Engineer: The target is a thioredoxin-like fold domain-containing protein from Alphaproteobacteria.

Target sequence: MGAPRPAGAATEVTPEPAPAVELIVLEARGCPMCQLFRDEIAPLYRASARARQAPLRFVDIAHTDIDTLGLAAPVEVIPTVIVMRDGVEIDRLVGYTGPEIFMRAVRLMLGESP

Starting minibinder: SREELRREFEENLREMVREMRREGFSEEDVAKAIAAQTGTFFAAFGGLFLNPFRLLRRAGLSREEVRAVRRILREEDIPLFPEGALEAMR

The two are predicted to dock like this:
């Protein structure tokens, strides 16, 4: 007996898409300002509601040729955070600013909510 | 100043690359020479927040030469920044 598939709720089977927005943190192993970002900013940001809609993704410039990422301008400073929307850079935060300035800047770049 | 140190680094690197090219060294040989010096250079003059590969491009290395430097550093397991670089900044 080949059972037919149960008739189900047809409307919300959606593949889990890649995040529409992500924050790409360009870094290198041993970079002191990058270490500060990982120690001071990343945990705070990941605990915020914004991290669910715009997660952090770290990219080590020694292992990835960042020229392949389609960035809008050269990256002169690390860490640099690239705001990517659907694979396109829409903004960036250059350098280590400390957590308070970082969180404010991200709020401004991504909008008020949440 | 940090800007003066950066400019001096770029000028010195540019001159070394020009000299090696004049003497007929290949792109691979230029990349090896740069890779051998990268950790020492960045630790010595406080490139604690600068992208080293971007500095190489500004000094006149081609995209292909920078790719070779990155590959060599990865293959030789040579870090861009030595351990304790934050503490050395003080």
């Amino acid at each position: 007996m080949g059972a037919p598939r149960p008739a189900g709720a047809a409307t919300e089977v959606t593949p889990e898409p890649a995040p529409a927005v992500e924050l790409i943190v360009l870094e290198a192993r041993g970079c002191p300002m990058c270490q500060l970002f990982r120690d001071e900013i990343a945990p705070l940001y990941r605990a915020s509601a914004r991290a669910r809609q715009a997660p952090l993704r770290f990219v080590d410039i020694a292992h990835t040729d960042i020229d392949t990422l389609g960035l809008a301008a050269p990256v002169e400073v690390i860490p640099t955070v690239i705001v990517m929307r659907d694979g396109v850079e829409i903004d960036r935060l250059v350098g280590y600013t400390g957590p308070e300035i970082f969180m404010r800047a991200v709020r401004l770049m991504l909008g008020e909510s949440p | 100043s940090r800007e003066e140190l950066r400019r001096e680094f770029e000028e010195n690197l540019r001159e070394m690359v020009r000299e090696m090219r004049r003497e007929g060294f290949s792109e691979e040989d230029v990349a090896k020479a740069i890779a051998a010096q990268t950790g020492t250079f960045f630790a010595a003059f406080g490139g604690l927040f600068l992208n080293p590969f971007r500095l190489l491009r500004r000094a006149g290395l081609s995209r292909e030469e920078v790719r070779a430097v990155r590959r060599i550093l990865r293959e030789e397991d040579i870090p861009l920044f030595p351990e304790g670089a934050l503490e050395a900044m003080r």

Analyst: All structures and binding outcomes here are computed predictions, not experimental measurements.

Engineer: What happens with glutamate in place of the binder's Arg58 and tyrosine in place of Pro79?

Analyst: Predicted affinity is about unchanged, so the starting design remains the incumbent, our best so far. Arg58, in helix 3, forms a salt bridge with target Glu76, whereas glutamate puts two negative charges close together. In the loop, Pro79 only grazes target Arg29, and tyrosine finds no lasting contact. New contacts elsewhere, with target Ile61 and Ala62, may offset the repulsion.

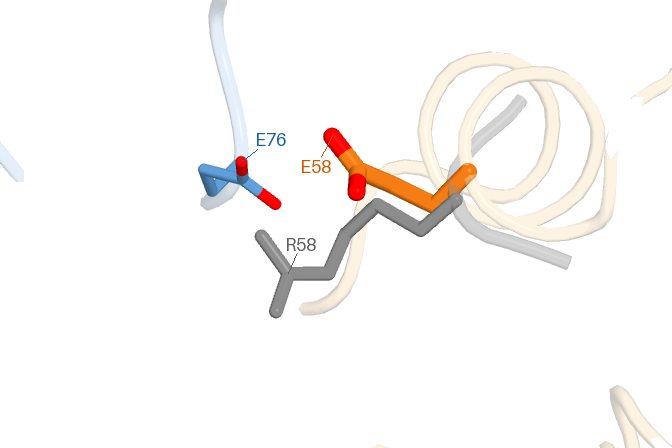
Glutamate in place of Arg58 near target Glu76, with the old side chain gray, the new one orange and the target blue. Dashes in these pictures mark polar contacts in a single prediction; only those that persist from model to model count as bonds in the text.

Engineer: What about isoleucine in place of Leu50 and histidine in place of Arg54?

Analyst: Predicted affinity is higher, and both swaps carry forward. Loop position 50 only brushes the target either way. In helix 3, His54 still rests against target Val75 and Glu76, but gives up arginine's Pro74 contact and Glu76 salt bridge. Binder Arg58 also loses its bridge, while Arg57 gains one to target Asp67. Charge pairing with Glu76 therefore seems dispensable, though neither swap can take sole credit.

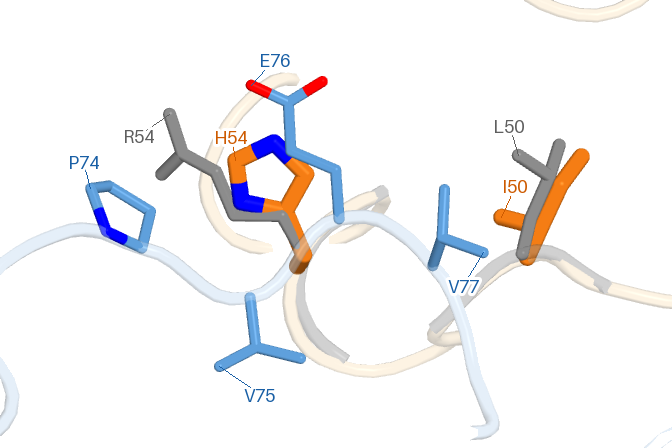
Histidine in place of Arg54 and isoleucine in place of Leu50, with target Pro74 through Val77.

Engineer: And glutamine in place of Phe49, with tyrosine in place of His54?

Analyst: This variant has higher predicted affinity and becomes the incumbent. In the loop, Gln49 keeps the backbone hydrogen bond to target Ile78 and the packing against Val77, and also reaches Met33. Tyr54 trades contact with target Val75 for Pro74 and hydrogen-bonds to Glu76. Tyrosine plausibly suits this patch, offering a ring to the proline and a hydroxyl to the carboxylate, but either swap could drive the gain.

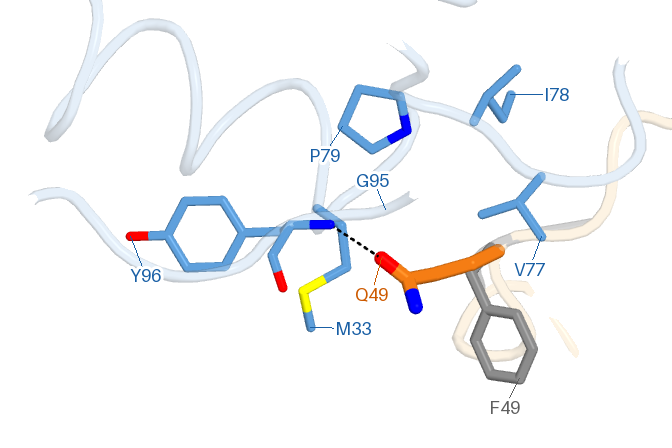
Glutamine in place of Phe49, with target residues including Met33, Val77 and Ile78.

Engineer: How does leucine in place of Tyr54 fare, alongside lysine in place of Arg74?

Analyst: Predicted affinity is lower, so the incumbent stays. Leucine still touches target Pro74 and Glu76, but its side chain cannot hydrogen-bond. Lys74, in helix 4, lies against target His63 as arginine does. The missing hydrogen bond is a plausible cause, although the lysine may contribute.

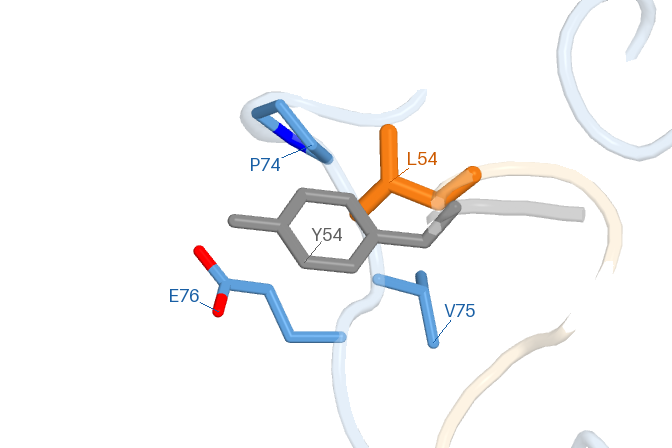
Leucine in place of Tyr54, beside target Pro74, Val75 and Glu76.

Engineer: Suppose we have tyrosine in place of both Asn51 and Phe81.

Analyst: Predicted affinity is far lower, and neither swap is kept. The variant cannot be placed reliably on the target, so only the old contacts of these loop residues offer clues. Asn51 touches target Ile61 and hydrogen-bonds to the backbone of Val75 and Glu76. Phe81 nestles among target Ala28, Gly30, Cys31, Pro32 and Ile78. A ring may be too bulky at the first site, or a hydroxyl unwelcome at the largely nonpolar second.

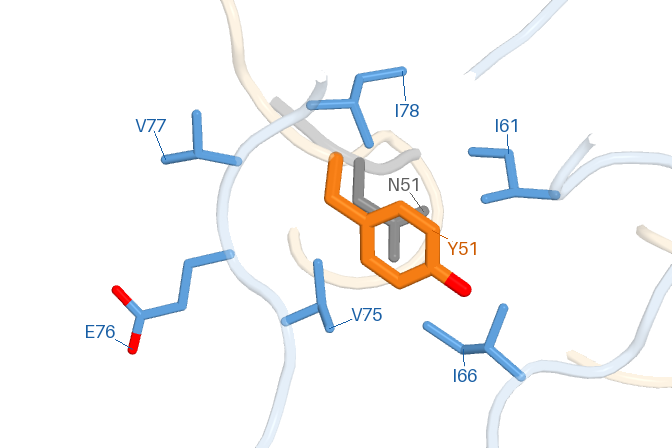
Tyrosine in place of Asn51, with target Ile61, Ile66 and Val75 through Ile78.

Engineer: What comes of histidine in place of Arg70 and methionine in place of Phe81?

Analyst: Much lower predicted affinity, with no dependable binding geometry, so the incumbent holds. Arg70, in helix 4, hydrogen-bonds to the backbone of target Ile61 and lies along Ala62 and Asp65. Histidine may be too short for that, while flexible methionine lacks the flat face of Phe81. Either loss could be responsible.

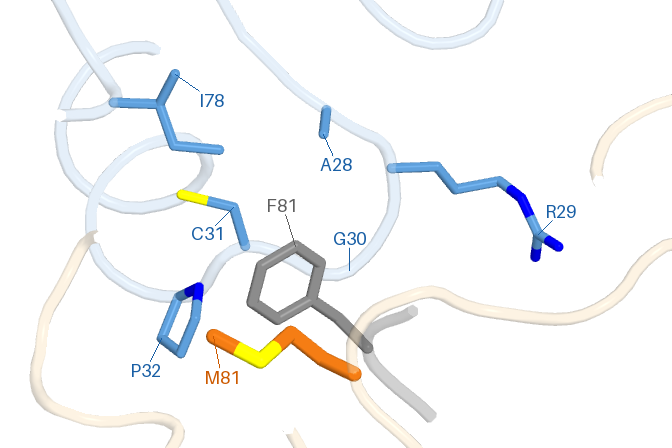
Methionine in place of Phe81, with target Ala28 through Pro32 and Ile78.

Engineer: How about phenylalanine in place of both Gln49 and Leu86?

Analyst: The pair lowers predicted affinity and is dropped. Phe49 retains the backbone bond to target Ile78 and contact with Met33, but loses Val77. In helix 5, Phe86 keeps target Pro32 and Leu36 but loses Gln35. The rings may fit these surfaces less well despite their greater size.

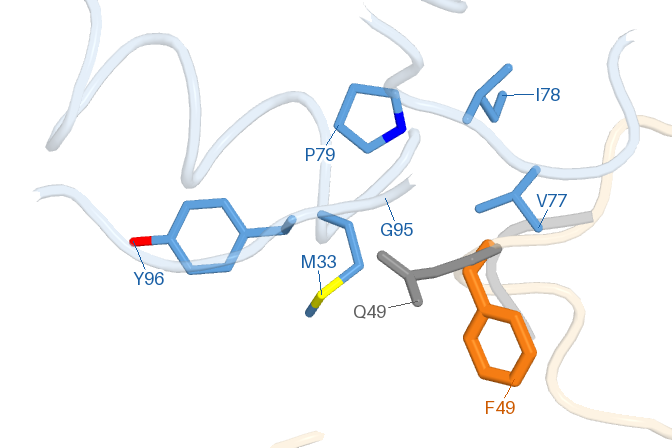
Phenylalanine in place of Gln49, with target residues including Met33, Val77 and Ile78.

Engineer: In helix 4, what do histidine in place of Arg63 and tyrosine in place of Arg67 do?

Analyst: They give lower predicted affinity, so both arginines stay. His63 touches target Asp67 and hydrogen-bonds to Asp65, but the salt bridge to Asp67 is gone. Arg67 only skims target Asp65, and tyrosine makes no persistent contact. This acidic patch seems to prefer long, positively charged partners.

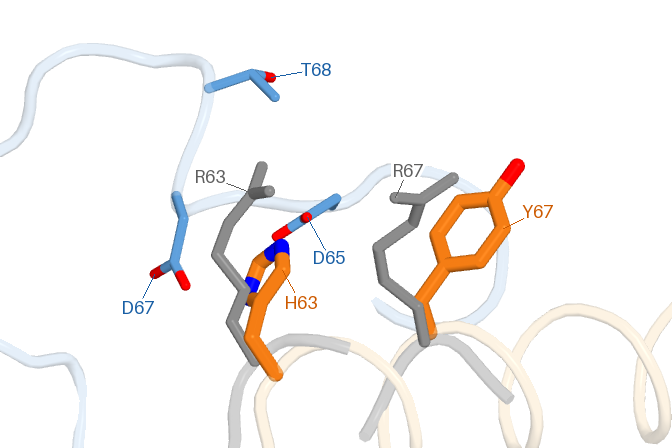
Histidine in place of Arg63 and tyrosine in place of Arg67, near target Asp65, Asp67 and Thr68.

Engineer: And tyrosine in place of Phe53, with lysine in place of Arg63?

Analyst: Predicted affinity is far lower, and the incumbent stands. In helix 3, Tyr53 meets target Ile61 and Ala62 just as phenylalanine does. Lys63 keeps the charge but hardly reaches target Asp67, losing the salt bridge. That loss, or the cost of burying a hydroxyl at position 53, may explain why such conservative swaps do so much harm.

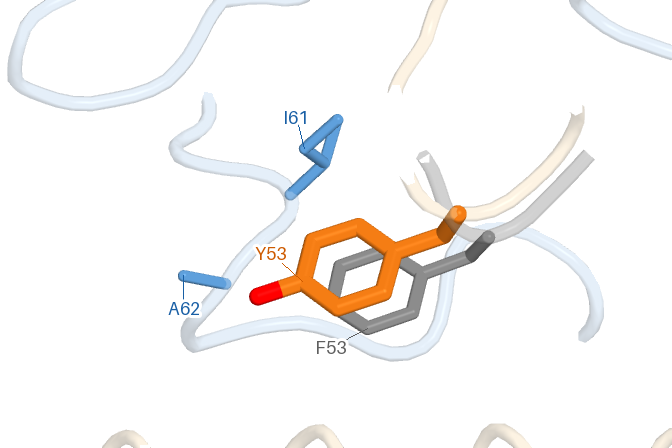
Tyrosine in place of Phe53, beside target Ile61 and Ala62.

Engineer: What about tryptophan in place of Phe53 and histidine in place of Arg70?

Analyst: With far lower predicted affinity, this variant is set aside. Its position on the target is uncertain. Both original residues contact target Ile61 and Ala62, so tryptophan might crowd that loop while histidine might miss its backbone. Both His70 variants fare badly, which casts suspicion on that swap without isolating it.

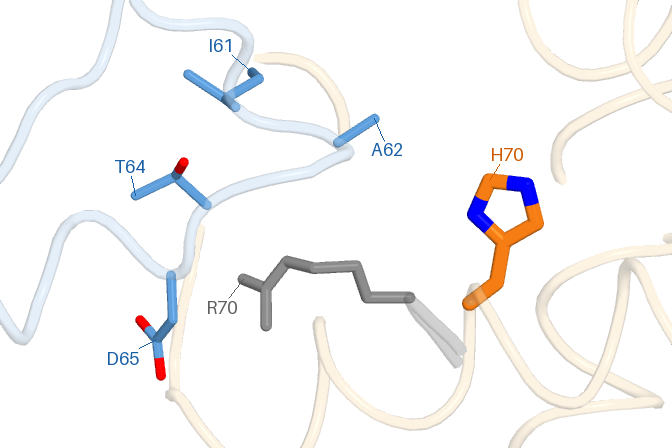
Histidine in place of Arg70, overlaid on the earlier design's pose, with target Ile61, Ala62, Thr64 and Asp65.

Engineer: What follows from lysine in place of Arg74 and isoleucine in place of Phe81?

Analyst: Predicted affinity comes out lower, so neither carries forward. Lys74 maintains contact with target His63. Ile81 reaches only target Gly30 and Cys31, losing Ala28, Pro32 and Ile78. A smaller, branched side chain probably cannot span the surface the ring covers, though a cost from lysine remains possible.

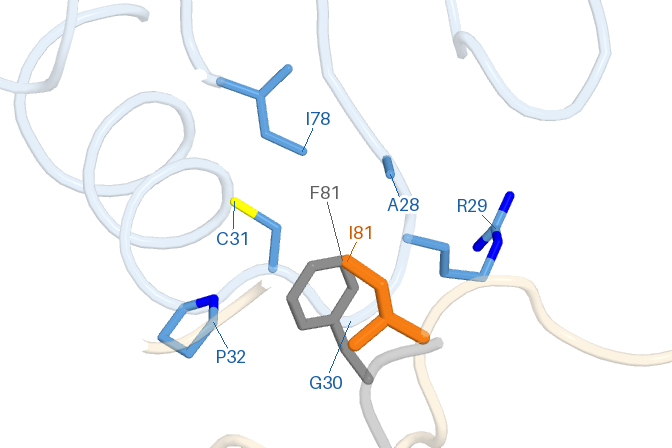
Isoleucine in place of Phe81, with target Ala28 through Pro32 and Ile78.

Engineer: And threonine in place of Pro52, with isoleucine in place of Arg74?

Analyst: Predicted affinity is lower here too, leaving the incumbent in place. Pro52, in helix 3, lightly touches target Ile61, while threonine has no stable contact. Ile74 still leans on target His63. The contacts explain little, though proline's rigidity may help position its binder neighbors, Asn51 and Phe53.

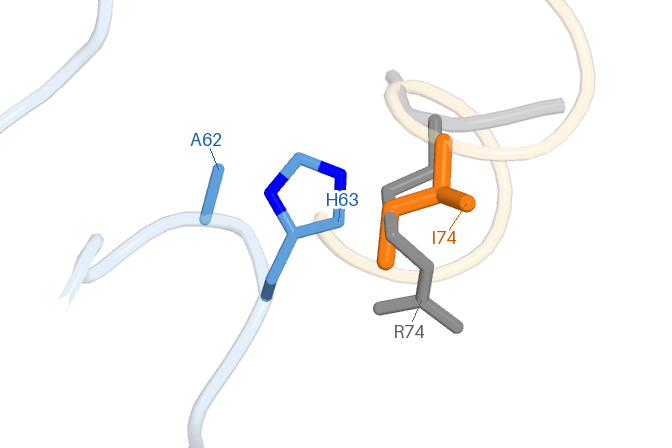
Isoleucine in place of Arg74, beside target Ala62 and His63.

Engineer: What happens with arginine in place of both Glu11 and Ala31?

Analyst: Predicted affinity is higher, making this the new incumbent. These positions, in helices 1 and 2, have no sustained target contact before or after. Elsewhere, binder Leu48 gains target Val77, binder Gln49 gains target Cys31 and Pro32, and binder Phe81 loses that proline. The effect may be indirect, through overall charge or a shifted loop, but the contacts do not settle it.

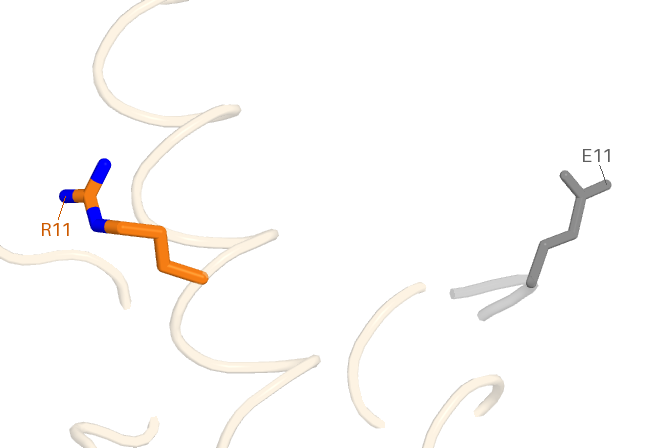
Arginine in place of Glu11, with the old binder overlaid on the new pose and no target residue near enough to draw.

Engineer: How does isoleucine in place of Glu15 do, with histidine in place of Tyr54?

Analyst: Predicted affinity is essentially level, so the incumbent is retained. Neither residue at position 15, in helix 1, engages the target. His54 keeps contact with target Pro74 and Glu76 but loses the hydrogen bond. Either that bond matters little here, or isoleucine compensates indirectly.

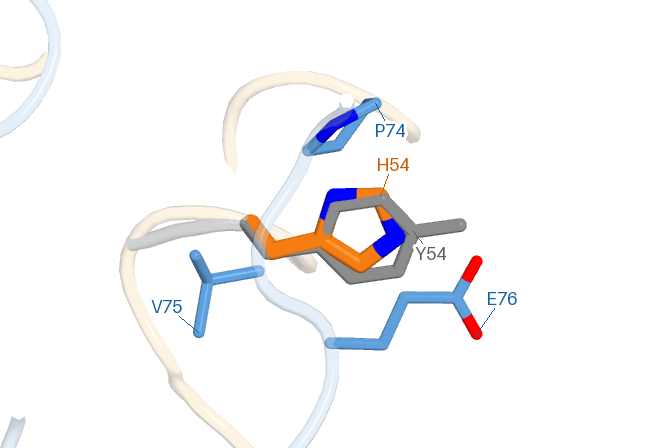
Histidine in place of Tyr54, beside target Pro74, Val75 and Glu76.

Engineer: And if histidine in place of Tyr54 comes with glycine in place of Asn12?

Analyst: Then predicted affinity is far lower, and the variant is discarded. His54 touches target Val75 and Glu76, without the Pro74 contact or hydrogen bond. Binder Leu48 loses target Val77, and binder Gln49 loses target Cys31 and Pro32 while gaining a hydrogen bond to the backbone of Tyr96. Position 12 is off the interface, but glycine may destabilize helix 1. Since the previous variant tolerates His54, histidine alone is a doubtful explanation.

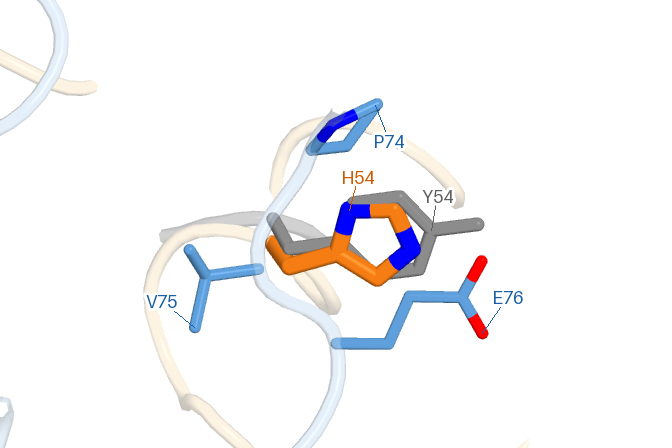
Histidine in place of Tyr54 in the Gly12 variant, with target Pro74, Val75 and Glu76.

Engineer: What about serine in place of Ala44, with histidine in place of Tyr54?

Analyst: That gives much lower predicted affinity, so the incumbent stays. His54 touches only target Glu76. Position 44, in helix 2, makes no regular target contact either way, yet the following loop changes partners: Leu48 moves from target Val77 to Pro32, and Gln49 from target Cys31 and Pro32 to Val77. Polar serine might disturb the support for that loop, but its effect cannot be separated from histidine's.

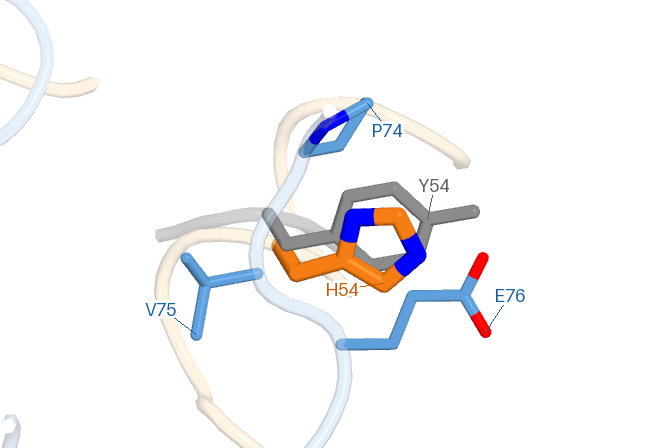
Histidine in place of Tyr54 in the Ser44 variant, with target Pro74, Val75 and Glu76.

Engineer: Which design is best overall?

Analyst: The incumbent, which has a confidently modelled interface and far higher predicted affinity than the start. It carries arginine in place of Glu11 and Ala31, glutamine in place of Phe49, isoleucine in place of Leu50 and tyrosine in place of Arg54.

Final sequence: SREELRREFERNLREMVREMRREGFSEEDVRKAIAAQTGTFFAAFGGLQINPFYLLRRAGLSREEVRAVRRILREEDIPLFPEGALEAMR

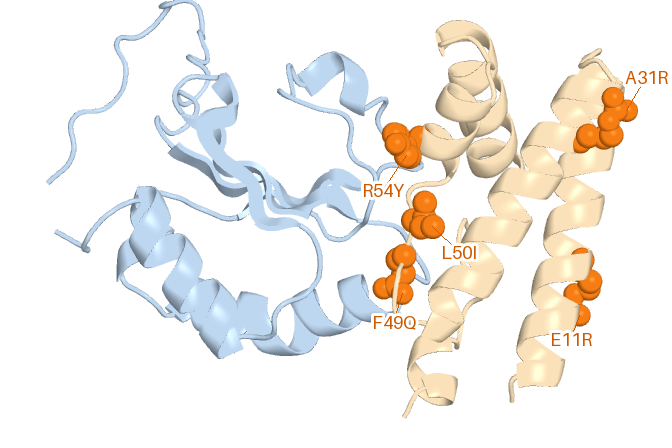
The whole final complex, with the target pale blue, the binder pale orange and side chains that differ from the start as orange spheres.

Engineer: So what does this target want from a binder?

Analyst: The predictions favor engaging three patches, although paired swaps leave individual preferences tentative. Along target Pro74 to Ile78, they favor backbone hydrogen bonds from the binder's Gln49 and compact Asn51, with Gln49 also reaching target Cys31 to Met33. Binder Tyr54 adds a ring and a hydrogen-bond donor, where histidine is an unreliable substitute.

Around target Ala28 to Leu36, they favor hydrophobic packing from the binder's Phe81 and Leu86, with its Asp77 and Glu83 pairing with target Arg29. Across target Ile61 to Asp67, they favor the binder's nonpolar Phe53 and long arginines: Arg63, Arg67 and Arg70 for the target's aspartates, and Arg74 against its His63.

They disfavor variants that replace Phe53 or Phe81, enlarge Asn51 or shorten those arginines, even conservatively. Away from the interface, they favor Arg11 and Arg31 together, and suggest caution with glycine or serine in the supporting helices.